# Substitutions in a minibinder against a bacterial protein-tyrosine-phosphatase

The target is a bacterial protein-tyrosine-phosphatase.

Target sequence: MIRVLFVCLGNICRSPTAEGMLRRRIREAGLADRVEIDSCGVGPWHVGEPPDARARKAAARRGLDIGDLRGRQLVAADFSRFDYLLAMDHDNLATLEKQRPADCRAHVGLFLAYAGLADTPVPDPYFGGERGFEEMMDLLESACEGLVASLEQRLEASS

Starting binder: GRRRRRRRRRRRRLYRRLQRLMFRTAQRMQKASGSGEIIEIFGEFYEELLEKFSEEDLEEFIEMLKESRLLRSMFLWLLRQYVEALQ

Modelled complex:
Amino acid sequence: MIRVLFVCLGNICRSPTAEGMLRRRIREAGLADRVEIDSCGVGPWHVGEPPDARARKAAARRGLDIGDLRGRQLVAADFSRFDYLLAMDHDNLATLEKQRPADCRAHVGLFLAYAGLADTPVPDPYFGGERGFEEMMDLLESACEGLVASLEQRLEASS
Amino acid sequence: GRRRRRRRRRRRRLYRRLQRLMFRTAQRMQKASGSGEIIEIFGEFYEELLEKFSEEDLEEFIEMLKESRLLRSMFLWLLRQYVEALQ
Repeated sequence: MIRVLFVCLGNICRSPTAEGMLRRRIREAGLADRVEIDSCGVGPWHVGEPPDARARKAAARRGLDIGDLRGRQLVAADFSRFDYLLAMDHDNLATLEKQRPADCRAHVGLFLAYAGLADTPVPDPYFGGERGFEEMMDLLESACEGLVASLEQRLEASS
Repeated sequence: GRRRRRRRRRRRRLYRRLQRLMFRTAQRMQKASGSGEIIEIFGEFYEELLEKFSEEDLEEFIEMLKESRLLRSMFLWLLRQYVEALQ
């Protein structure tokens, strides 16, 4: 079982959408029994809350239902439970690196690296209007595609 | 035009500054050892708002609280910690 955790600030826009999208792609790849996916926020303010309505609407336009997801906060145990902790932006990444235990074996890095976009954040869609949410979806899809390919290779090597 | 682009860039920088300030404040509160420390941390947050943000910035902050669920939730969470610490 490979475990992937998406991390953003509040866990209501970028990270729950990435979670839903990767889960769909993993299911389509026939890997649902091999990959566990979750998301969280670095802050406490949306614990128990559903994703932002605008993110849900953008996801729904692409056939993705994330309405049953609920926000949660990053905990220390996440660093030992998950094999990948994938930050949406550089602030998220800095927080992960600051909280990372010295003996952490997980991969910690920016999610968009899997889209071939080194050192590039998923923008907070707040400032982009409708187009900002669609641009977020495009970036997440591209990165999910690359991440699935990487996970397939890892799973083949371990079989 | 140029004036609108400049205003949008200013709003983005302000949003990030406020977001970072409130995140750091929340982290400090979550590590606090008791109510007295939470009250002190909130006081320092309030002083930083008054010291490092212009009156125009603070007016824009209020507008952002109306528009951004995330920013509003962050602010209300800090306020709740403070109010609960007073009791």

All structures and binding changes here are computed predictions, and none is confirmed by measurement.

## Step 1: S68K/R69Y

Q: Binder loop residue S68 touches target Y126. R69, on helix 4, meets target I12 and H46, salt-bridges E49 and hydrogen-bonds to the P50 backbone. Is predicted binding worse or better with S68K/R69Y?

A: Worse, so the starting design remains the incumbent. K68 bonds to the target's Y126 backbone and touches F127. Y69 reaches Y126 and hydrogen-bonds to E49 but loses P50, while binder E67 loses Y126. The lost polar contacts may outweigh the new ones.

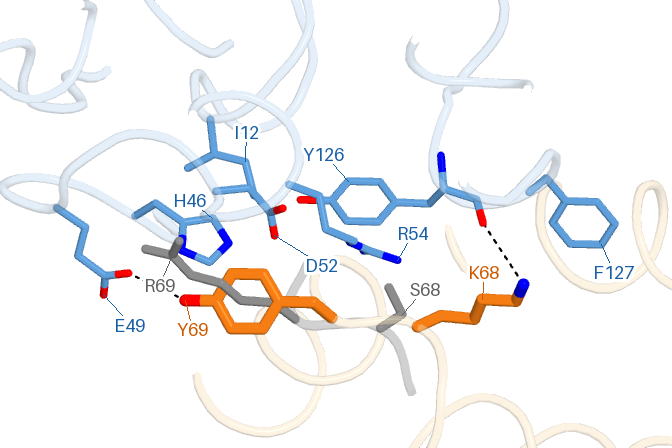
S68K/R69Y near target I12, H46, E49, Y126 and F127, with old side chains gray, new ones orange and target residues blue. Here and below, any dashes link polar atoms that lie close in one sampled model; only those that persist from model to model count as bonds in the text.

## Step 2: Q30E/L71I

Q: Q30, on binder helix 1, touches target P44 and hydrogen-bonds to Q73. Binder L71 has no steady contact. Is predicted binding with Q30E/L71I stronger or weaker?

A: Stronger, and this becomes the incumbent. E30 keeps only the Q73 bond, and I71 stays off the target. Binder Y15 gains a hydrogen bond to target D124, so the benefit may be indirect.

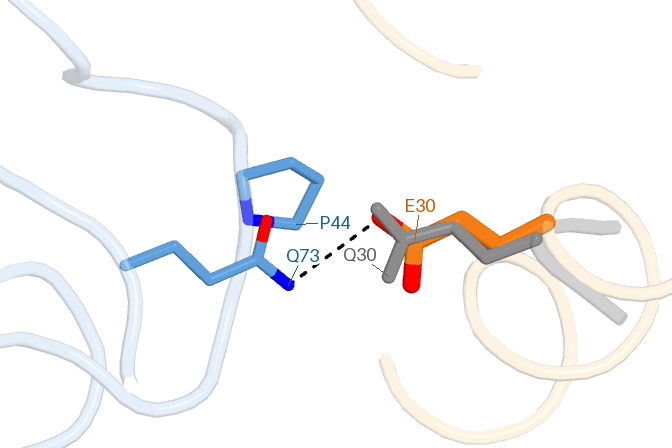
Q30E beside target P44 and Q73.

## Step 3: R11K/R20M/F23Y

Q: On binder helix 1, R11 bonds to target Y126 and touches F127, R20 salt-bridges D91, and F23 nestles among L9, V42, W45 and T95. Does R11K/R20M/F23Y do anything to predicted binding?

A: Yes, it weakens it. K11 keeps only F127, M20 loses D91, and Y23 keeps only V42 and W45. Lost polar bonds or a hydroxyl in a largely nonpolar patch could be responsible.

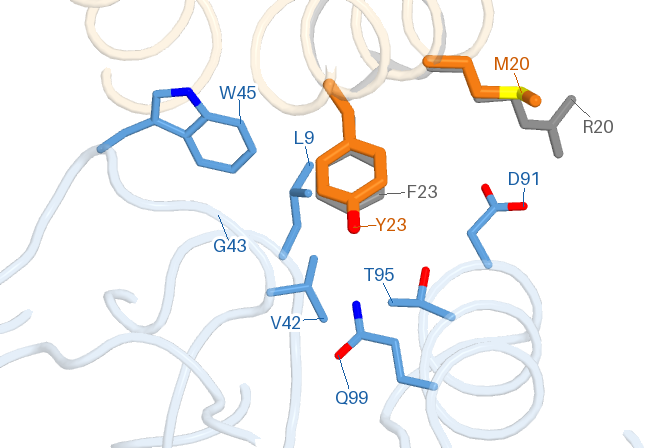
R20M and F23Y with target L9, V42, W45, D91 and T95.

## Step 4: Y15F/R69Q

Q: Binder Y15 lies against target Y126 and F127 and bonds to D124. R69 contacts target I12, H46, E49 and P50. Is Y15F/R69Q a predicted gain, loss or wash?

A: A large loss. F15 keeps the packing but lacks the hydroxyl that bonds to D124. Q69 touches I12 and hydrogen-bonds to E49, losing H46 and P50. Either substitution could account for the drop.

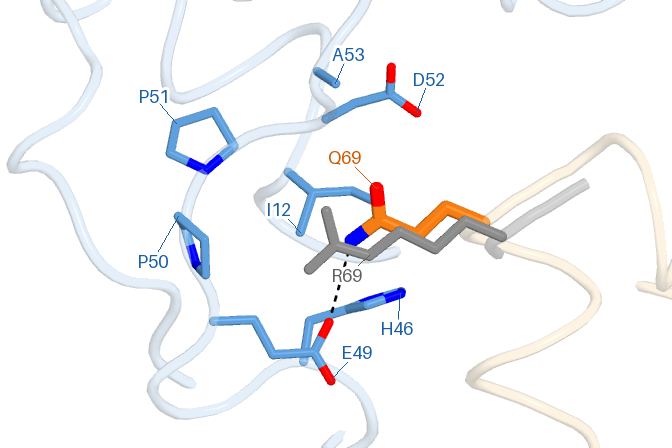
R69Q among target I12, H46, E49 and P50.

## Step 5: A26G/L70M

Q: Binder A26, on helix 1, rests against target W45, and L70, on helix 4, against L9. Could A26G/L70M weaken the interaction?

A: Yes, it is predicted to. G26 loses W45, while M70 extends to target I12 and H46. Glycine leaves the tryptophan less covered and may loosen the helix, or methionine may fit poorly.

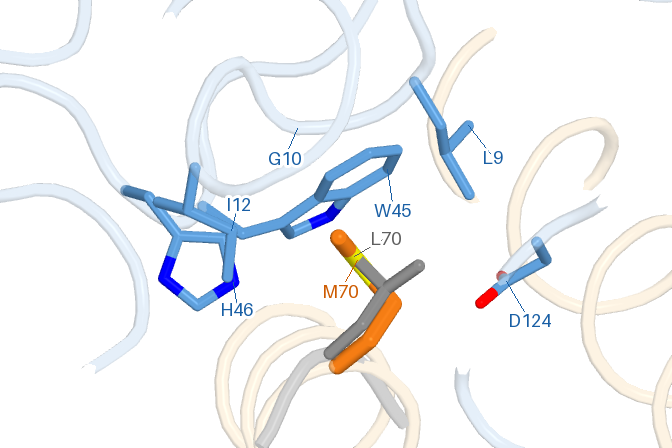
L70M near target L9, I12 and H46.

## Step 6: E30K/R69K

Q: Binder E30 bonds to target Q73, and R69 links target E49 and the P50 backbone. Keep or toss E30K/R69K?

A: Toss, as predicted binding worsens. K30 still bonds to Q73 and K69 still salt-bridges E49, but the P50 bond disappears, and binder F23 loses target L9. Positive charge alone may not be enough at position 69.

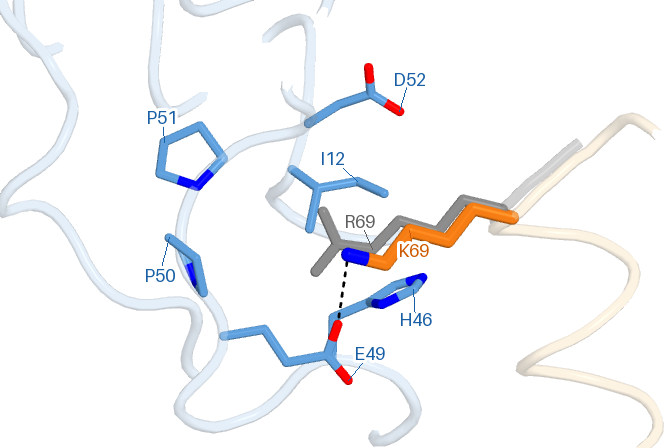
R69K near target I12, H46, E49 and P50.

## Step 7: Q19M/R20N/L70M

Q: Binder Q19, on helix 1, and L70 both touch target L9, while R20 pairs with D91. Is predicted binding worse or better with Q19M/R20N/L70M?

A: Much worse. M19 keeps L9 and M70 adds target G10, I12 and H46, but N20 loses D91. Binder F23 and M74 also lose contact with target T95 and L9, respectively. The methionines may disturb neighboring packing, compounding the lost charge pair.

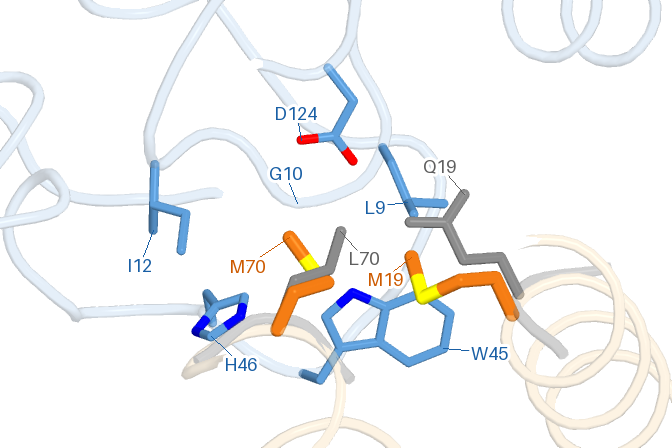
Q19M and L70M with target L9, G10, I12 and H46.

## Step 8: E67D/S73G

Q: E67, on binder helix 3, touches and hydrogen-bonds to target Y126. S73, on helix 4, only grazes target W45 and H46. Does E67D/S73G make predicted binding stronger or weaker?

A: Stronger, giving a new incumbent. D67 and G73 keep the same contacts, while binder R69 trades target H46 for a bond to the P51 backbone. Smaller side chains may let this region settle better, though neither substitution is tested alone.

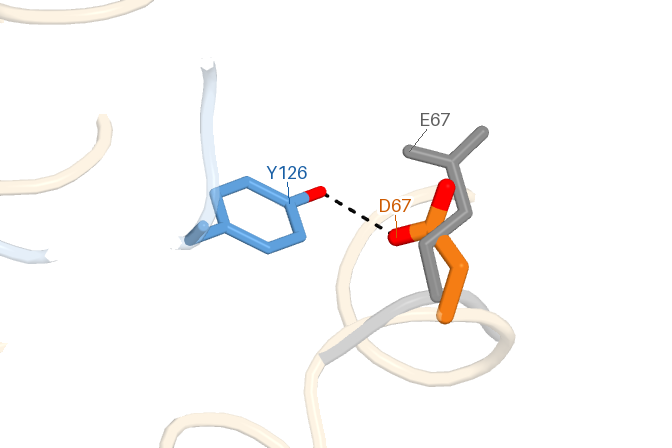
E67D beside target Y126.

## Step 9: R12S/R20A

Q: On binder helix 1, R12 leans against target F127 and R20 salt-bridges D91. Does R12S/R20A affect predicted binding at all?

A: Yes, it weakens it greatly. S12 still touches F127, but A20 cannot reach D91. Serine offers the aromatic ring less surface than arginine does, so both shortenings may matter.

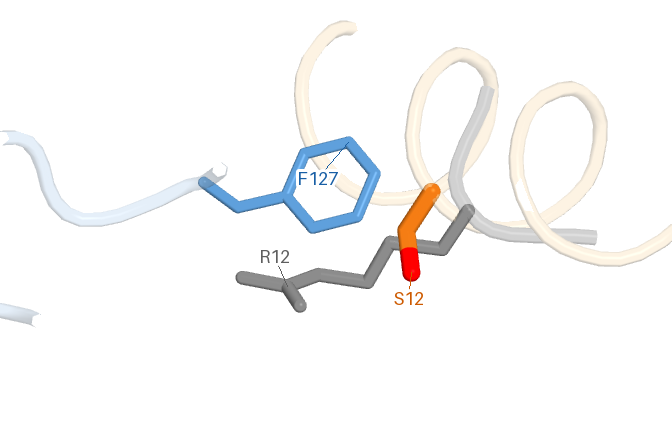
R12S beside target F127.

## Step 10: F23Y/M74Y

Q: Binder F23 touches target V42, W45 and T95. M74, on helix 4, touches target L9 and W45. Is F23Y/M74Y a predicted gain, loss or wash?

A: A large loss. The binder cannot be placed reliably, so the new contacts are unknown. The tyrosines may be too bulky or polar for the surface around W45.

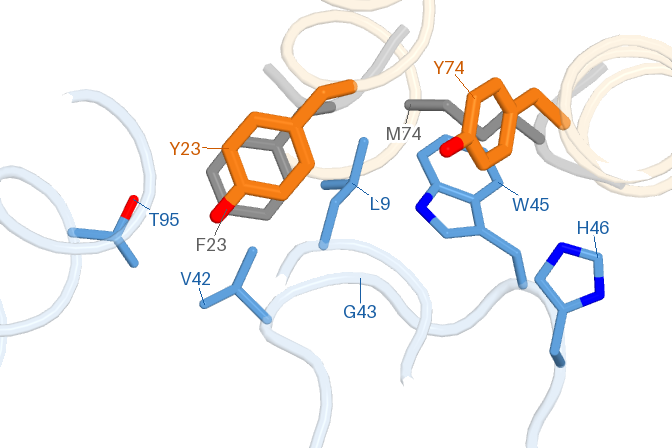
F23Y/M74Y with target L9, V42, W45 and T95.

## Step 11: A26T/E30Q/R69Q

Q: Binder A26 touches target W45, and E30 bonds to Q73. R69 meets target I12, E49 and the P50 and P51 backbones. Could A26T/E30Q/R69Q weaken the interaction?

A: Unlikely. It is predicted to strengthen it and becomes the incumbent. T26 touches P44 and W45 and hydrogen-bonds to W45, while Q30 only brushes the target. Q69 keeps I12 and bonds to E49 and, unlike in step 4, P50. Threonine's methyl and hydroxyl plausibly suit this site, but its share of the gain is not isolated.

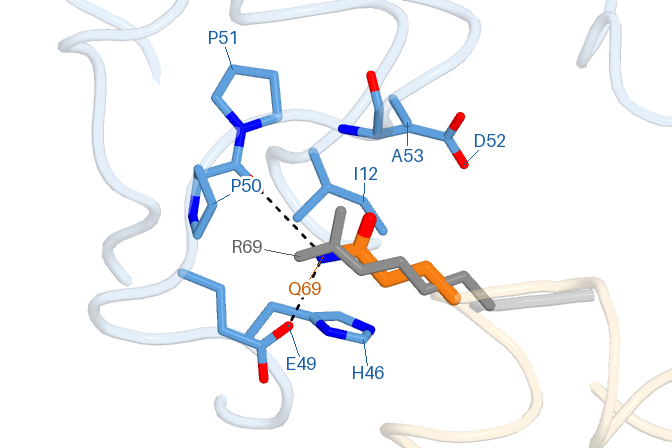
R69Q among target I12, E49, P50 and P51.

## Step 12: R4E/G43I/M64L

Q: Binder R4 (helix 1) and G43 (helix 2) have no steady contact, and M64 (helix 3) skims target Y126 and F127. Keep or toss R4E/G43I/M64L?

A: Either, as predicted binding is about equal, and the incumbent stays. E4 and I43 remain off the target. L64 settles against Y126, perhaps offsetting the loss of binder R20's bridge to D91 and binder D67's bond to Y126.

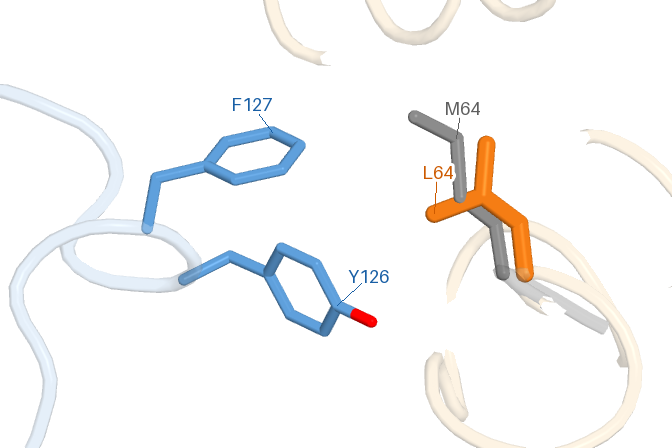
M64L beside target Y126 and F127.

## Step 13: T26A/D67E/Q69R

Q: Binder T26 engages target P44 and W45, D67 bonds to Y126, and Q69 to E49 and P50. Is predicted binding worse or better with T26A/D67E/Q69R?

A: Much worse. A26 loses P44 and the W45 hydrogen bond. E67 keeps Y126, and R69 restores the E49 salt bridge and adds a backbone bond to target H46. The contact losses point to position 26, though the longer side chains could also fit less well.

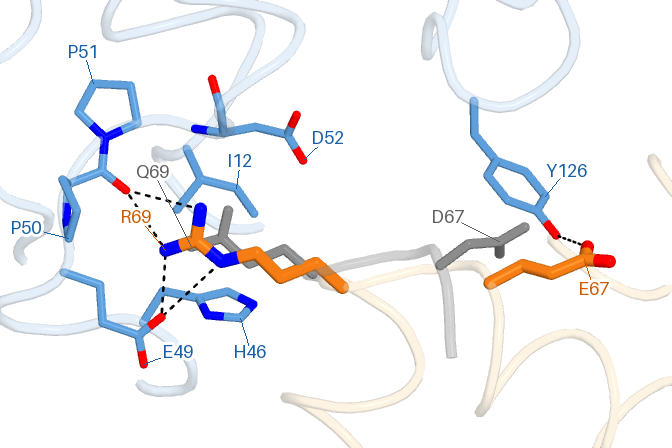
D67E and Q69R with target H46, E49, P50 and Y126.

## Step 14: R8E/F23Q

Q: On binder helix 1, R8 grazes target F127 and F23 touches V42 and W45. Is predicted binding with R8E/F23Q stronger or weaker?

A: Neither. It is about equal, and the incumbent stays. E8 remains peripheral, and Q23 keeps only W45. An aromatic ring seems dispensable at position 23 in this design.

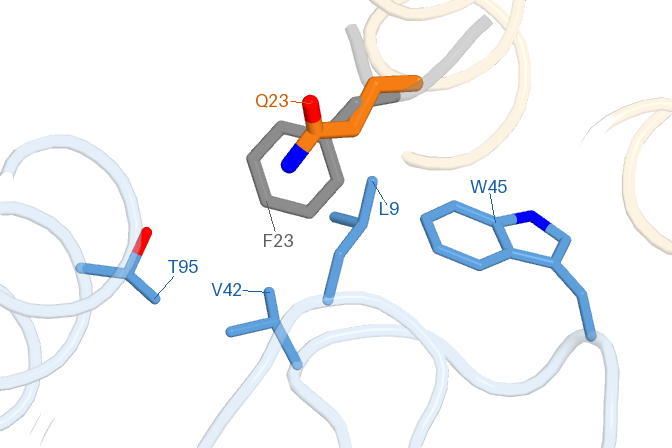
F23Q near target V42 and W45.

## Step 15: Q19I/M64L

Q: Binder Q19 touches target L9, and M64 lightly meets Y126 and F127. Does Q19I/M64L do anything to predicted binding?

A: Not really, so the incumbent stays. I19 only brushes L9, while L64 rests against Y126. The D91 bridge and binder D67's hydrogen bond vanish again, and binder K31 nears the like-charged target K98. The contacts do not explain why this costs so little.

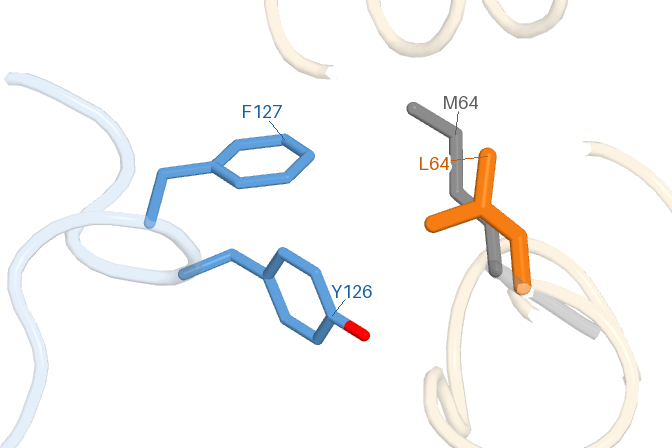
M64L near target Y126 and F127.

## The resulting design

The best design comes from step 11 and carries A26T/E67D/R69Q/L71I/S73G, with Q30 restored. Its predicted binding is far better than the start's, and its modelled interface is confident.

Final binder: GRRRRRRRRRRRRLYRRLQRLMFRTTQRMQKASGSGEIIEIFGEFYEELLEKFSEEDLEEFIEMLKDSQLIRGMFLWLLRQYVEALQ

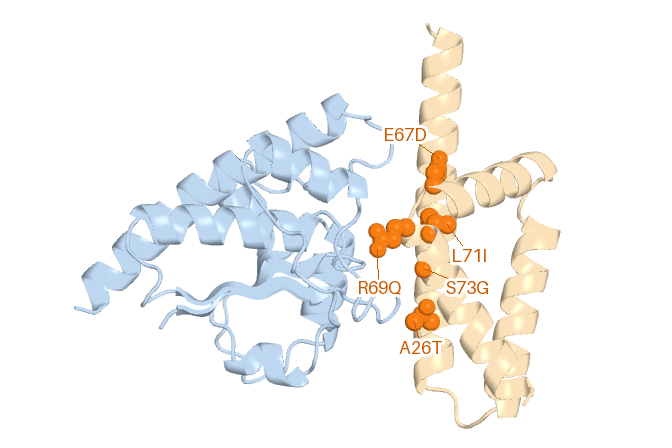
The final complex, with the target pale blue, the binder pale orange and side chains that differ from the start as orange spheres.

## What this target wants

The predictions favor covering target W45 with binder F23, T26, M74 and W77, and target L9 with Q19 and L70. Position 26 appears to suit a small side chain that both packs and hydrogen-bonds, while position 23 tolerates glutamine.

Around target Y126 and F127, they favor long side chains at binder positions 11 and 12, a tyrosine at 15 that also bonds to target D124, and S68 beside a short acid at 67. Position 69 seems to need a donor reaching both target E49 and the P50 backbone, and it need not be charged. Arginine at 20, facing target D91, is worth keeping: every variant replacing it fares worse, although its bridge disappears in steps 12 and 15 at no clear cost.

The predictions disfavor variants carrying tyrosine at 23 or 74, methionine at 70, glycine at 26, phenylalanine at 15, serine at 12, or lysine or tyrosine at 69. Each appears only alongside other substitutions, so these cautions are inferences.